# Nanobody recognition of a PadR family protein

The target is the transcription regulator PadR N-terminal domain-containing protein from Actinomycetes.

Target sequence: MTRAAFFVLTALADQPRHGYGILRETEELSGGEVQLRVGTLYGVLDRLTADGLIVLDREEVQQGRLRRYYRLTDDGVAALDAEAERMAAGAGAAKRRIAEGRRVRPAAEGPAGLEPPTAPGLAGGYA

Starting nanobody, numbered sequentially along the chain: EVQLLESGGGEVQPGGSLRLSCAASGFTISSYSMHWYRQAPGKQREWVSTITINGRTQYAESVKGRFTISRDNAKNTLYLQMSSLRAEDTAVYYCARILATLPGNTVWGQGTLVTVKP

Predicted structure:
Amino acid sequence: MTRAAFFVLTALADQPRHGYGILRETEELSGGEVQLRVGTLYGVLDRLTADGLIVLDREEVQQGRLRRYYRLTDDGVAALDAEAERMAAGAGAAKRRIAEGRRVRPAAEGPAGLEPPTAPGLAGGYA
Amino acid sequence: EVQLLESGGGEVQPGGSLRLSCAASGFTISSYSMHWYRQAPGKQREWVSTITINGRTQYAESVKGRFTISRDNAKNTLYLQMSSLRAEDTAVYYCARILATLPGNTVWGQGTLVTVKP
């Protein structure tokens, strides 16, 4: 699942939305990191529809403009939930590896740097 | 010219069955997700069922276990087998190819009326 597809599905998880509403919600949900052009959004919507993850919910004419509202299918909810769980597991693994790296590279020498030539060099196998 | 033509609607008693057909011309149905929608009197058009390019099927909760979507790629025809019909299934049924890219790429059929007598 692409990052664009993930945030589009997330934008639809709480209610049906029309194209512009999805665009704005996707930007907000991603903290500004996903800023889709309209044509790219429509390409994503067509792919998600083709995969059975979303459907056209309804059409409305508002001020002479046709607005198409999309919503998740049950498969769309399941796909989003599975991807969110995979991302959470990956994030946990990344944080654990970062913490392990900090244990291998100890902090700078302690404040009592007047220690005799005791063994600080003997501990120097750490990367 | 891209067209969709529904058929098979009619009157039926509660508990009865009907099979709707949707003949497609001007495009190959197996290249697109295809959908059934319905519109009851005084209500908005609502989604009923989808068959994806890969043949996966999806159903609205109100029709699960009673309706079956299928297609015949050799005949370029979409089907909706309806069973255990109820009064609330009374509607005009539409088949559709839905696309967000390029205005006018979405195609609706003219509809076929299904009436389930109370």

All structures and binding effects described here are computational predictions, with no experimental measurement behind them.

## Round 1

The binder takes three changes: I to N at position 53, Q to K at position 58 and A to L at position 100. It is predicted to bind far worse than the starting design, which remains the baseline. In CDR2, I53 only grazes target A50, while Q58 hydrogen-bonds to target D75. In CDR3, A100 rests against target Y42 and L45. The variant cannot be placed reliably, and no single change can be blamed.

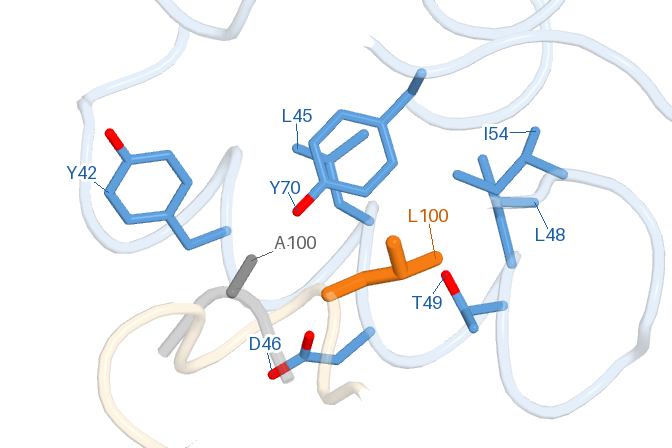
A to L at position 100, overlaid on the baseline pose, with the old side chain gray, the new one orange and target residues including Y42, L45 and D46 blue. Here and below, any dashes link polar atoms that lie close in one sampled model; the text counts only contacts that most of the models share.

## Round 2

Changing Q to N at position 58 is expected to enhance affinity greatly. The shorter amide still lies against target T73 and D75 and hydrogen-bonds to D75, and it adds a hydrogen bond to the backbone of target G52. Removing a methylene group probably positions it to bridge the target's loop and helix. This variant becomes the baseline.

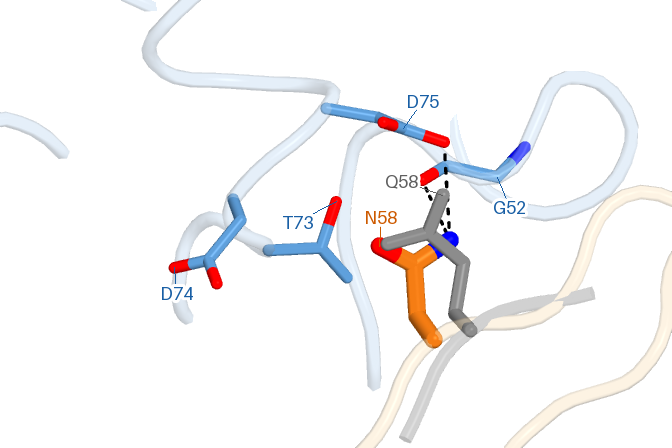
Q to N at position 58, with target G52, T73, D74 and D75.

## Round 3

With A to I at position 100, the nanobody is predicted to bind much worse. Isoleucine touches more of the target, covering Y42, L45, D46 and Y70, and binder N58 gains a hydrogen bond to the backbone of target D75. However, two backbone hydrogen bonds disappear: binder residue 100 to target D46, and binder L99 to target R68. The added bulk may displace the CDR3 main chain.

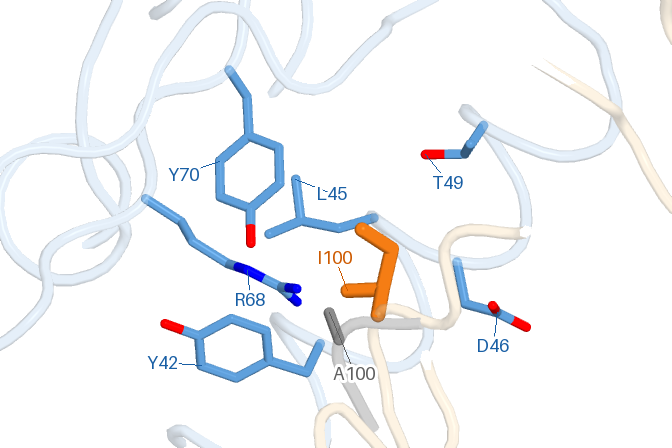
A to I at position 100, among target Y42, L45, D46, R68 and Y70.

## Round 4

This round combines N to L at position 58, T to Y at position 101 and T to N at position 106, and is expected to reduce affinity sharply. All three original side chains form hydrogen bonds: N58 with target G52 and D75, T101 with target D46, and T106 with target R68. Disturbing them together may explain why no dependable pose emerges.

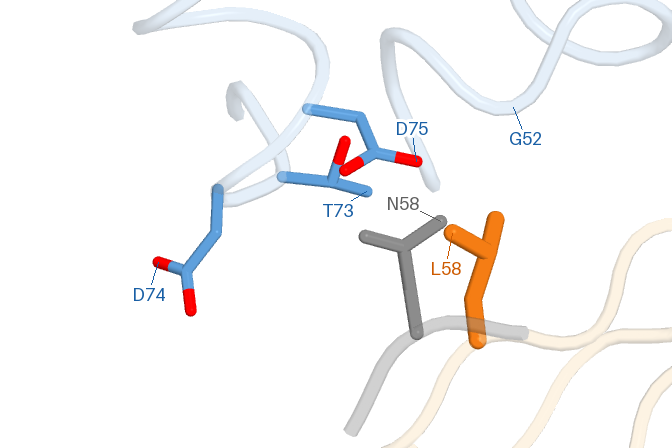
N to L at position 58, beside target G52, T73 and D75.

## Round 5

A lone change of T to K at position 101 is expected to reduce affinity greatly. In CDR3, threonine contacts target Y42 and holds target D46 through both side-chain and backbone hydrogen bonds. Lysine hardly reaches D46, the pose shifts, and binder S33 loses its bond to the backbone of target A50. Here, an opposite charge seems a poor substitute for well-placed hydrogen bonds.

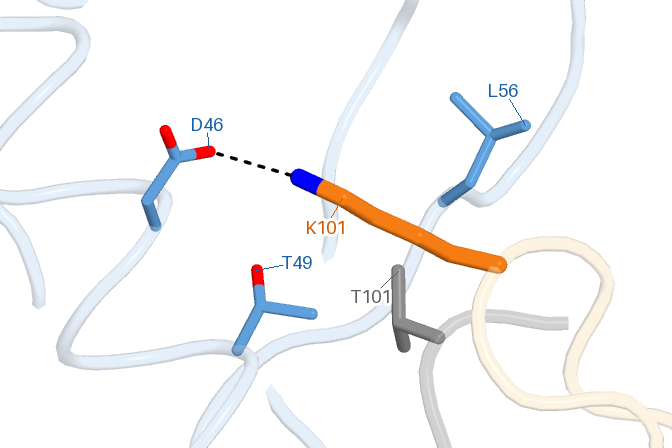
T to K at position 101, with the earlier binder overlaid on the new pose near target D46, T49 and L56.

## Round 6

The variant with N to Y at position 58 is predicted to bind far worse. It gives up the amide that links target G52 and D75, and its placement becomes uncertain. A phenol ring is probably too large for a site where even glutamine is less favored than asparagine.

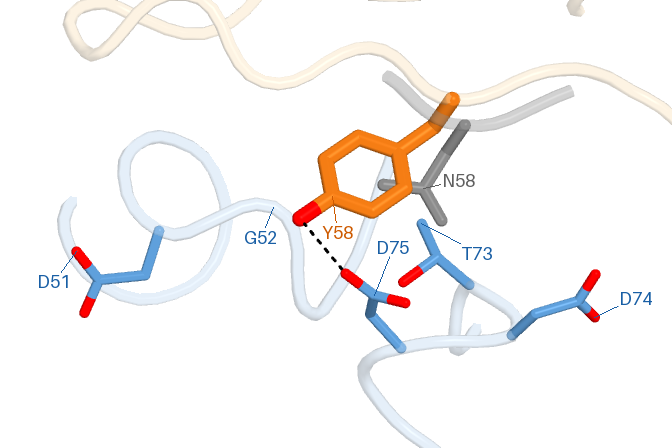
N to Y at position 58, near target D51, G52, T73 and D75.

## Round 7

Changing R to Y at position 56 is expected to reduce affinity severely. This CDR2 arginine forms a salt bridge with target D75, which neutral tyrosine cannot reproduce. The variant has no reliable pose, so the lost charge pair is a likely explanation only.

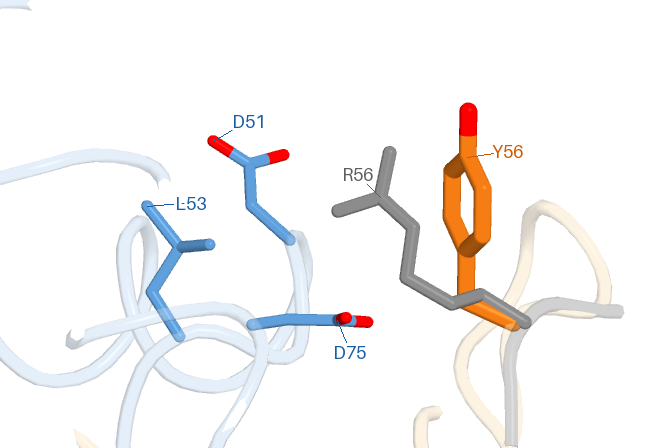
R to Y at position 56, overlaid on the baseline pose beside target D51, L53 and D75.

## Round 8

With I to D at position 53, the design is predicted to bind much worse. The isoleucine's faint contact with target A50 does not explain so large an effect, and the new contacts are unresolved. One possibility is that a carboxylate is unwelcome near acidic residues such as target D51.

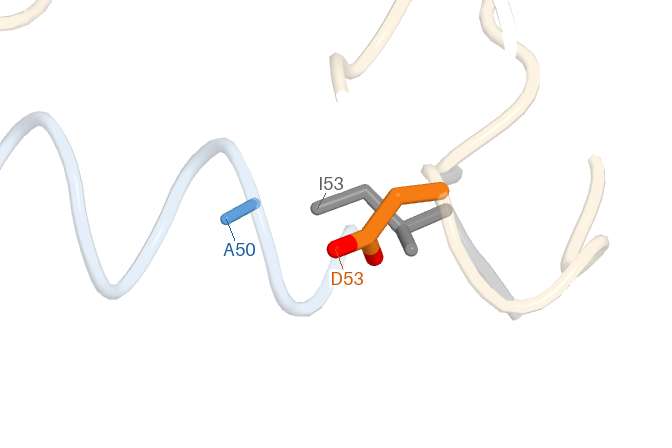
I to D at position 53, overlaid on the baseline pose next to target A50.

## Round 9

T to L at position 52, also in CDR2, is expected to reduce affinity greatly. Threonine only skims target A50, D51 and G52, yet the leucine variant finds no convincing placement. A lightly contacting residue may still occupy a space too tight for a larger, nonpolar side chain.

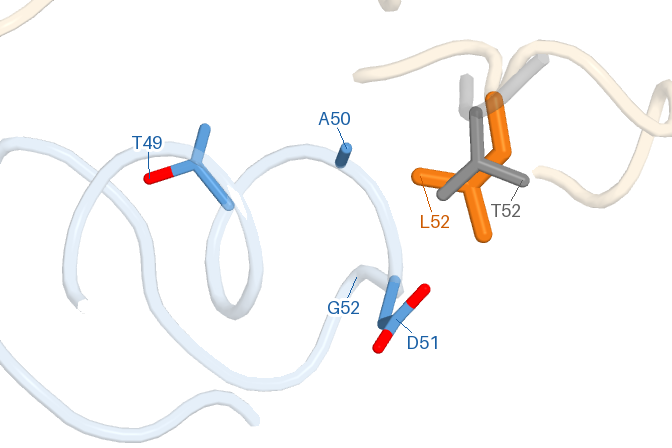
T to L at position 52, facing target T49, A50, D51 and G52.

## Round 10

After a change of R to F at position 56, the nanobody is predicted to bind far worse. Like tyrosine, phenylalanine cannot form the salt bridge to target D75 and leaves the pose in doubt. The two results suggest that an aromatic ring cannot stand in for the charge.

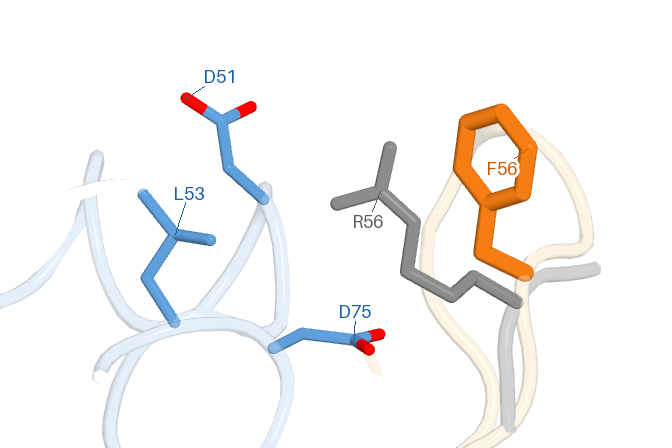
R to F at position 56, with target D51, L53 and D75.

## Round 11

Three CDR3 changes come together: A to F at position 100, P to I at position 103 and T to Q at position 106. They are expected to reduce affinity sharply. In the baseline, A100 and T106 hydrogen-bond to target D46 and R68 respectively, while P103 has no lasting contact. With no trustworthy pose, crowding, lost bonds and altered loop shape cannot be told apart.

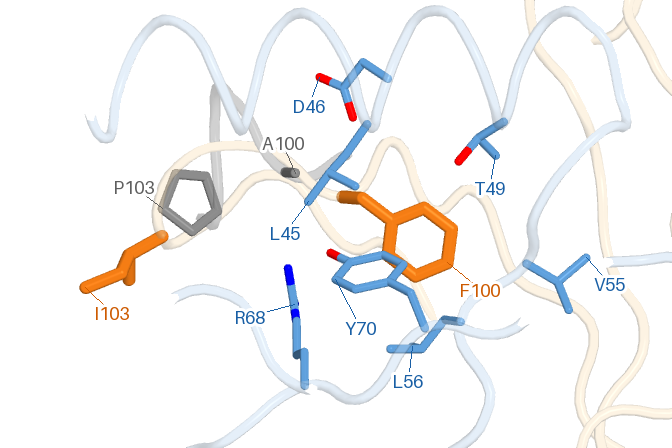
A to F at position 100 and P to I at position 103, overlaid on the baseline pose near target L45, D46, R68 and Y70.

## Round 12

The changes are N to K at position 54, A to I at position 100 and T to K at position 101. This variant is predicted to bind better and becomes the baseline. Binder I100 sits against target L45, D46, T49 and Y70, and binder K101 leans on D46. Both positions give up their contact with target Y42 and their hydrogen bonds to D46, and binder S33 loses its bonds to the backbone of target T49 and A50.

The contacts do not readily explain the gain, since each CDR3 change alone is strongly unfavorable and position 54, in CDR2, has no stable contact before or after. The two neighbors may accommodate each other, or K54 may add long-range attraction to an acidic surface. The credit belongs to the combination.

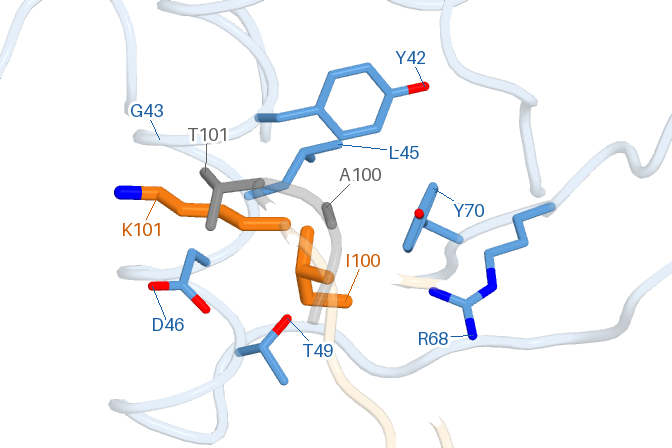
A to I at position 100 and T to K at position 101, with target Y42, L45, D46, T49 and Y70.

## Round 13

Combining T to R at position 52, I to L at position 98 and L to I at position 99 is expected to reduce affinity greatly. In the baseline, T52 brushes target residues 49 to 52, I98 contacts target L56, and the L99 backbone bonds to target R68. The variant's pose is uncertain. Arginine may crowd position 52, as proposed for leucine, but the CDR3 changes could also contribute.

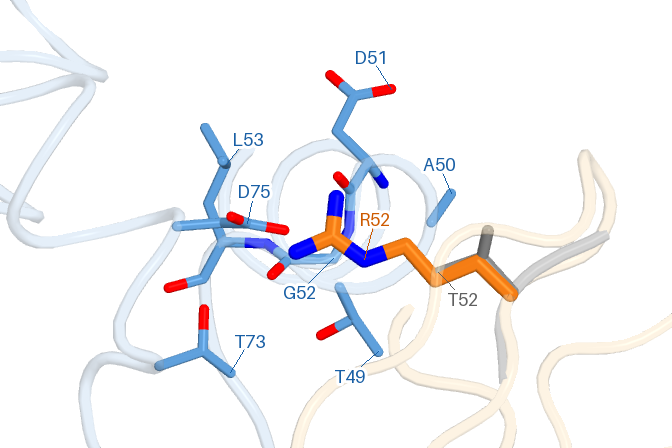
T to R at position 52, overlaid on the baseline pose near target T49, A50, D51 and G52.

## Round 14

With R to H at position 56, the design is predicted to bind much worse. Arginine now hydrogen-bonds to the backbone of target D51 as well as pairing with target D75. Histidine, shorter and mostly neutral, keeps only a marginal contact with D75, suggesting that both reach and charge matter.

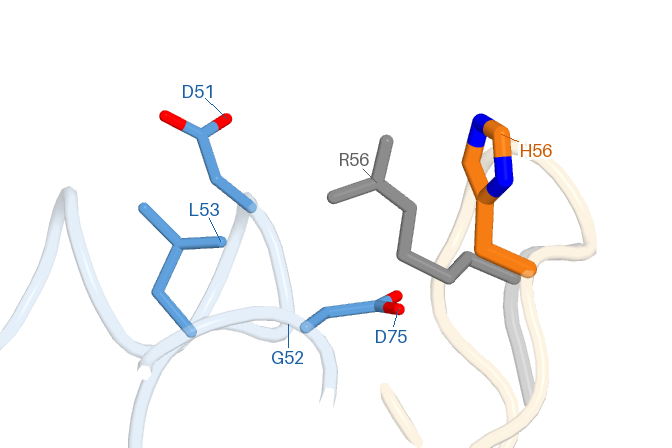
R to H at position 56, beside target D51, G52, L53 and D75.

## Round 15

P to D at position 103 is expected to reduce affinity severely. Proline lightly touches target R68, whereas aspartate makes no persistent contact despite its complementary charge. Binder L102 moves against target V38 and Y42, and binder K101 loses its packing with target D46. Proline's value may therefore lie in constraining CDR3.

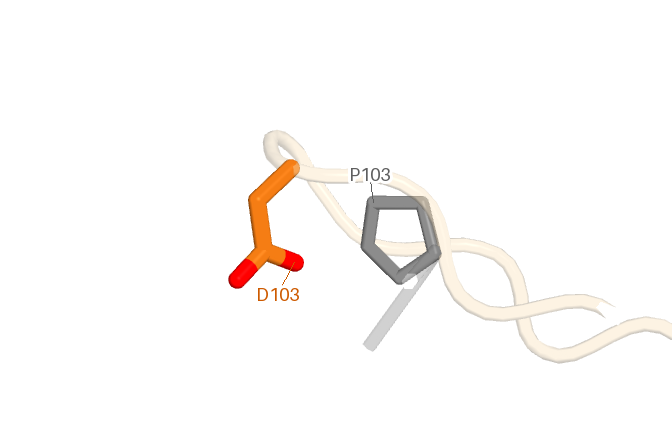
P to D at position 103, with the earlier binder overlaid on the new pose and no target residue near enough to draw.

## Round 16

The variant carrying N to D at position 58, I to M at position 100 and P to H at position 103 is predicted to bind far worse. No credible pose is available to separate the causes. Binder D58 could repel target D75, methionine could fit less well against target L45 and T49, and losing proline could loosen the loop.

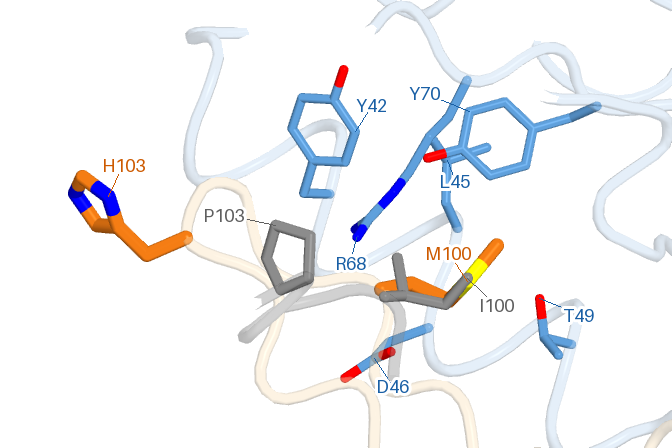
I to M at position 100 and P to H at position 103, with target L45, D46, T49, R68 and Y70.

## Round 17

Changing L to E at position 102 is expected to enhance affinity, and the variant becomes the baseline. Neither side chain holds a steady contact with the target, so direct interactions do not explain the gain. Glutamate may suit a solvent-facing CDR3 position better than leucine does.

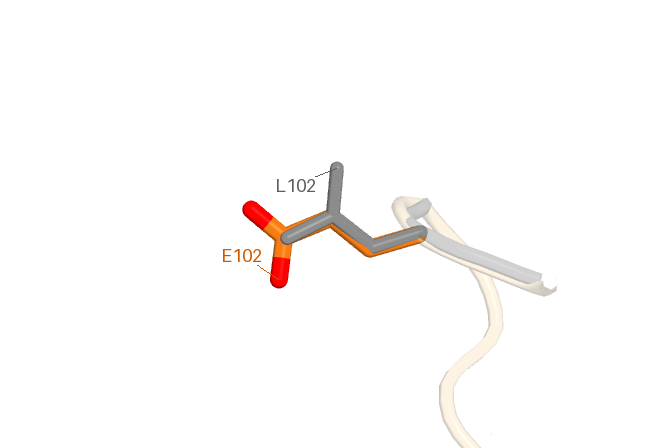
L to E at position 102, with no target residue close enough to show.

## What the predictions favor

The best design comes from round 17 and is predicted to bind far better than the start, with a confidently modelled interface. It carries N to K at position 54, Q to N at position 58, A to I at position 100, T to K at position 101 and L to E at position 102.

Final sequence: EVQLLESGGGEVQPGGSLRLSCAASGFTISSYSMHWYRQAPGKQREWVSTITIKGRTNYAESVKGRFTISRDNAKNTLYLQMSSLRAEDTAVYYCARILIKEPGNTVWGQGTLVTVKP

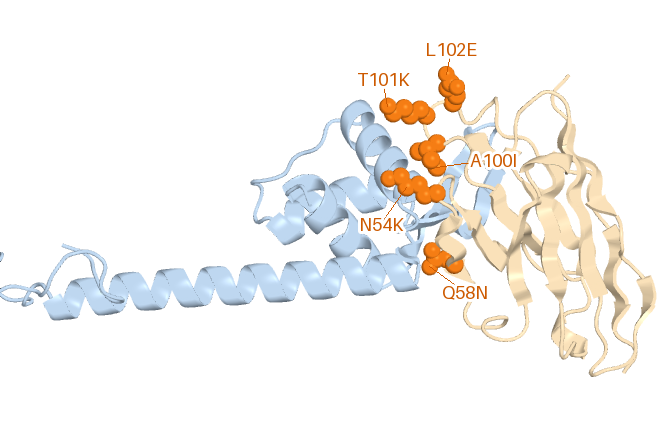
The final complex, with the target pale blue, the binder pale orange and side chains that differ from the start as orange spheres.

The predictions favor precise polar recognition around target D75. Binder position 56 calls for the long, positive arginine, and position 58 for the short amide of asparagine. Each also hydrogen-bonds to the target backbone.

In the binder's CDR3, they favor hydrophobic I100 against the target helix bearing L45, D46 and T49, but only in the variants that also carry K101 and K54. Proline is preferred at position 103 and glutamate at position 102. Binder I98 covers target L56, while the L99 backbone and T106 hydrogen-bond to target R68. The framework contacts go untested: aromatic Y37 and W47 lie on the target's strands, Q44 bonds to target E60, and K64 pairs with target D74.

In the binder, the predictions argue against aromatic residues at positions 56 and 58, added bulk at position 52, aspartate at positions 53 and 103, and adopting I100 or K101 alone.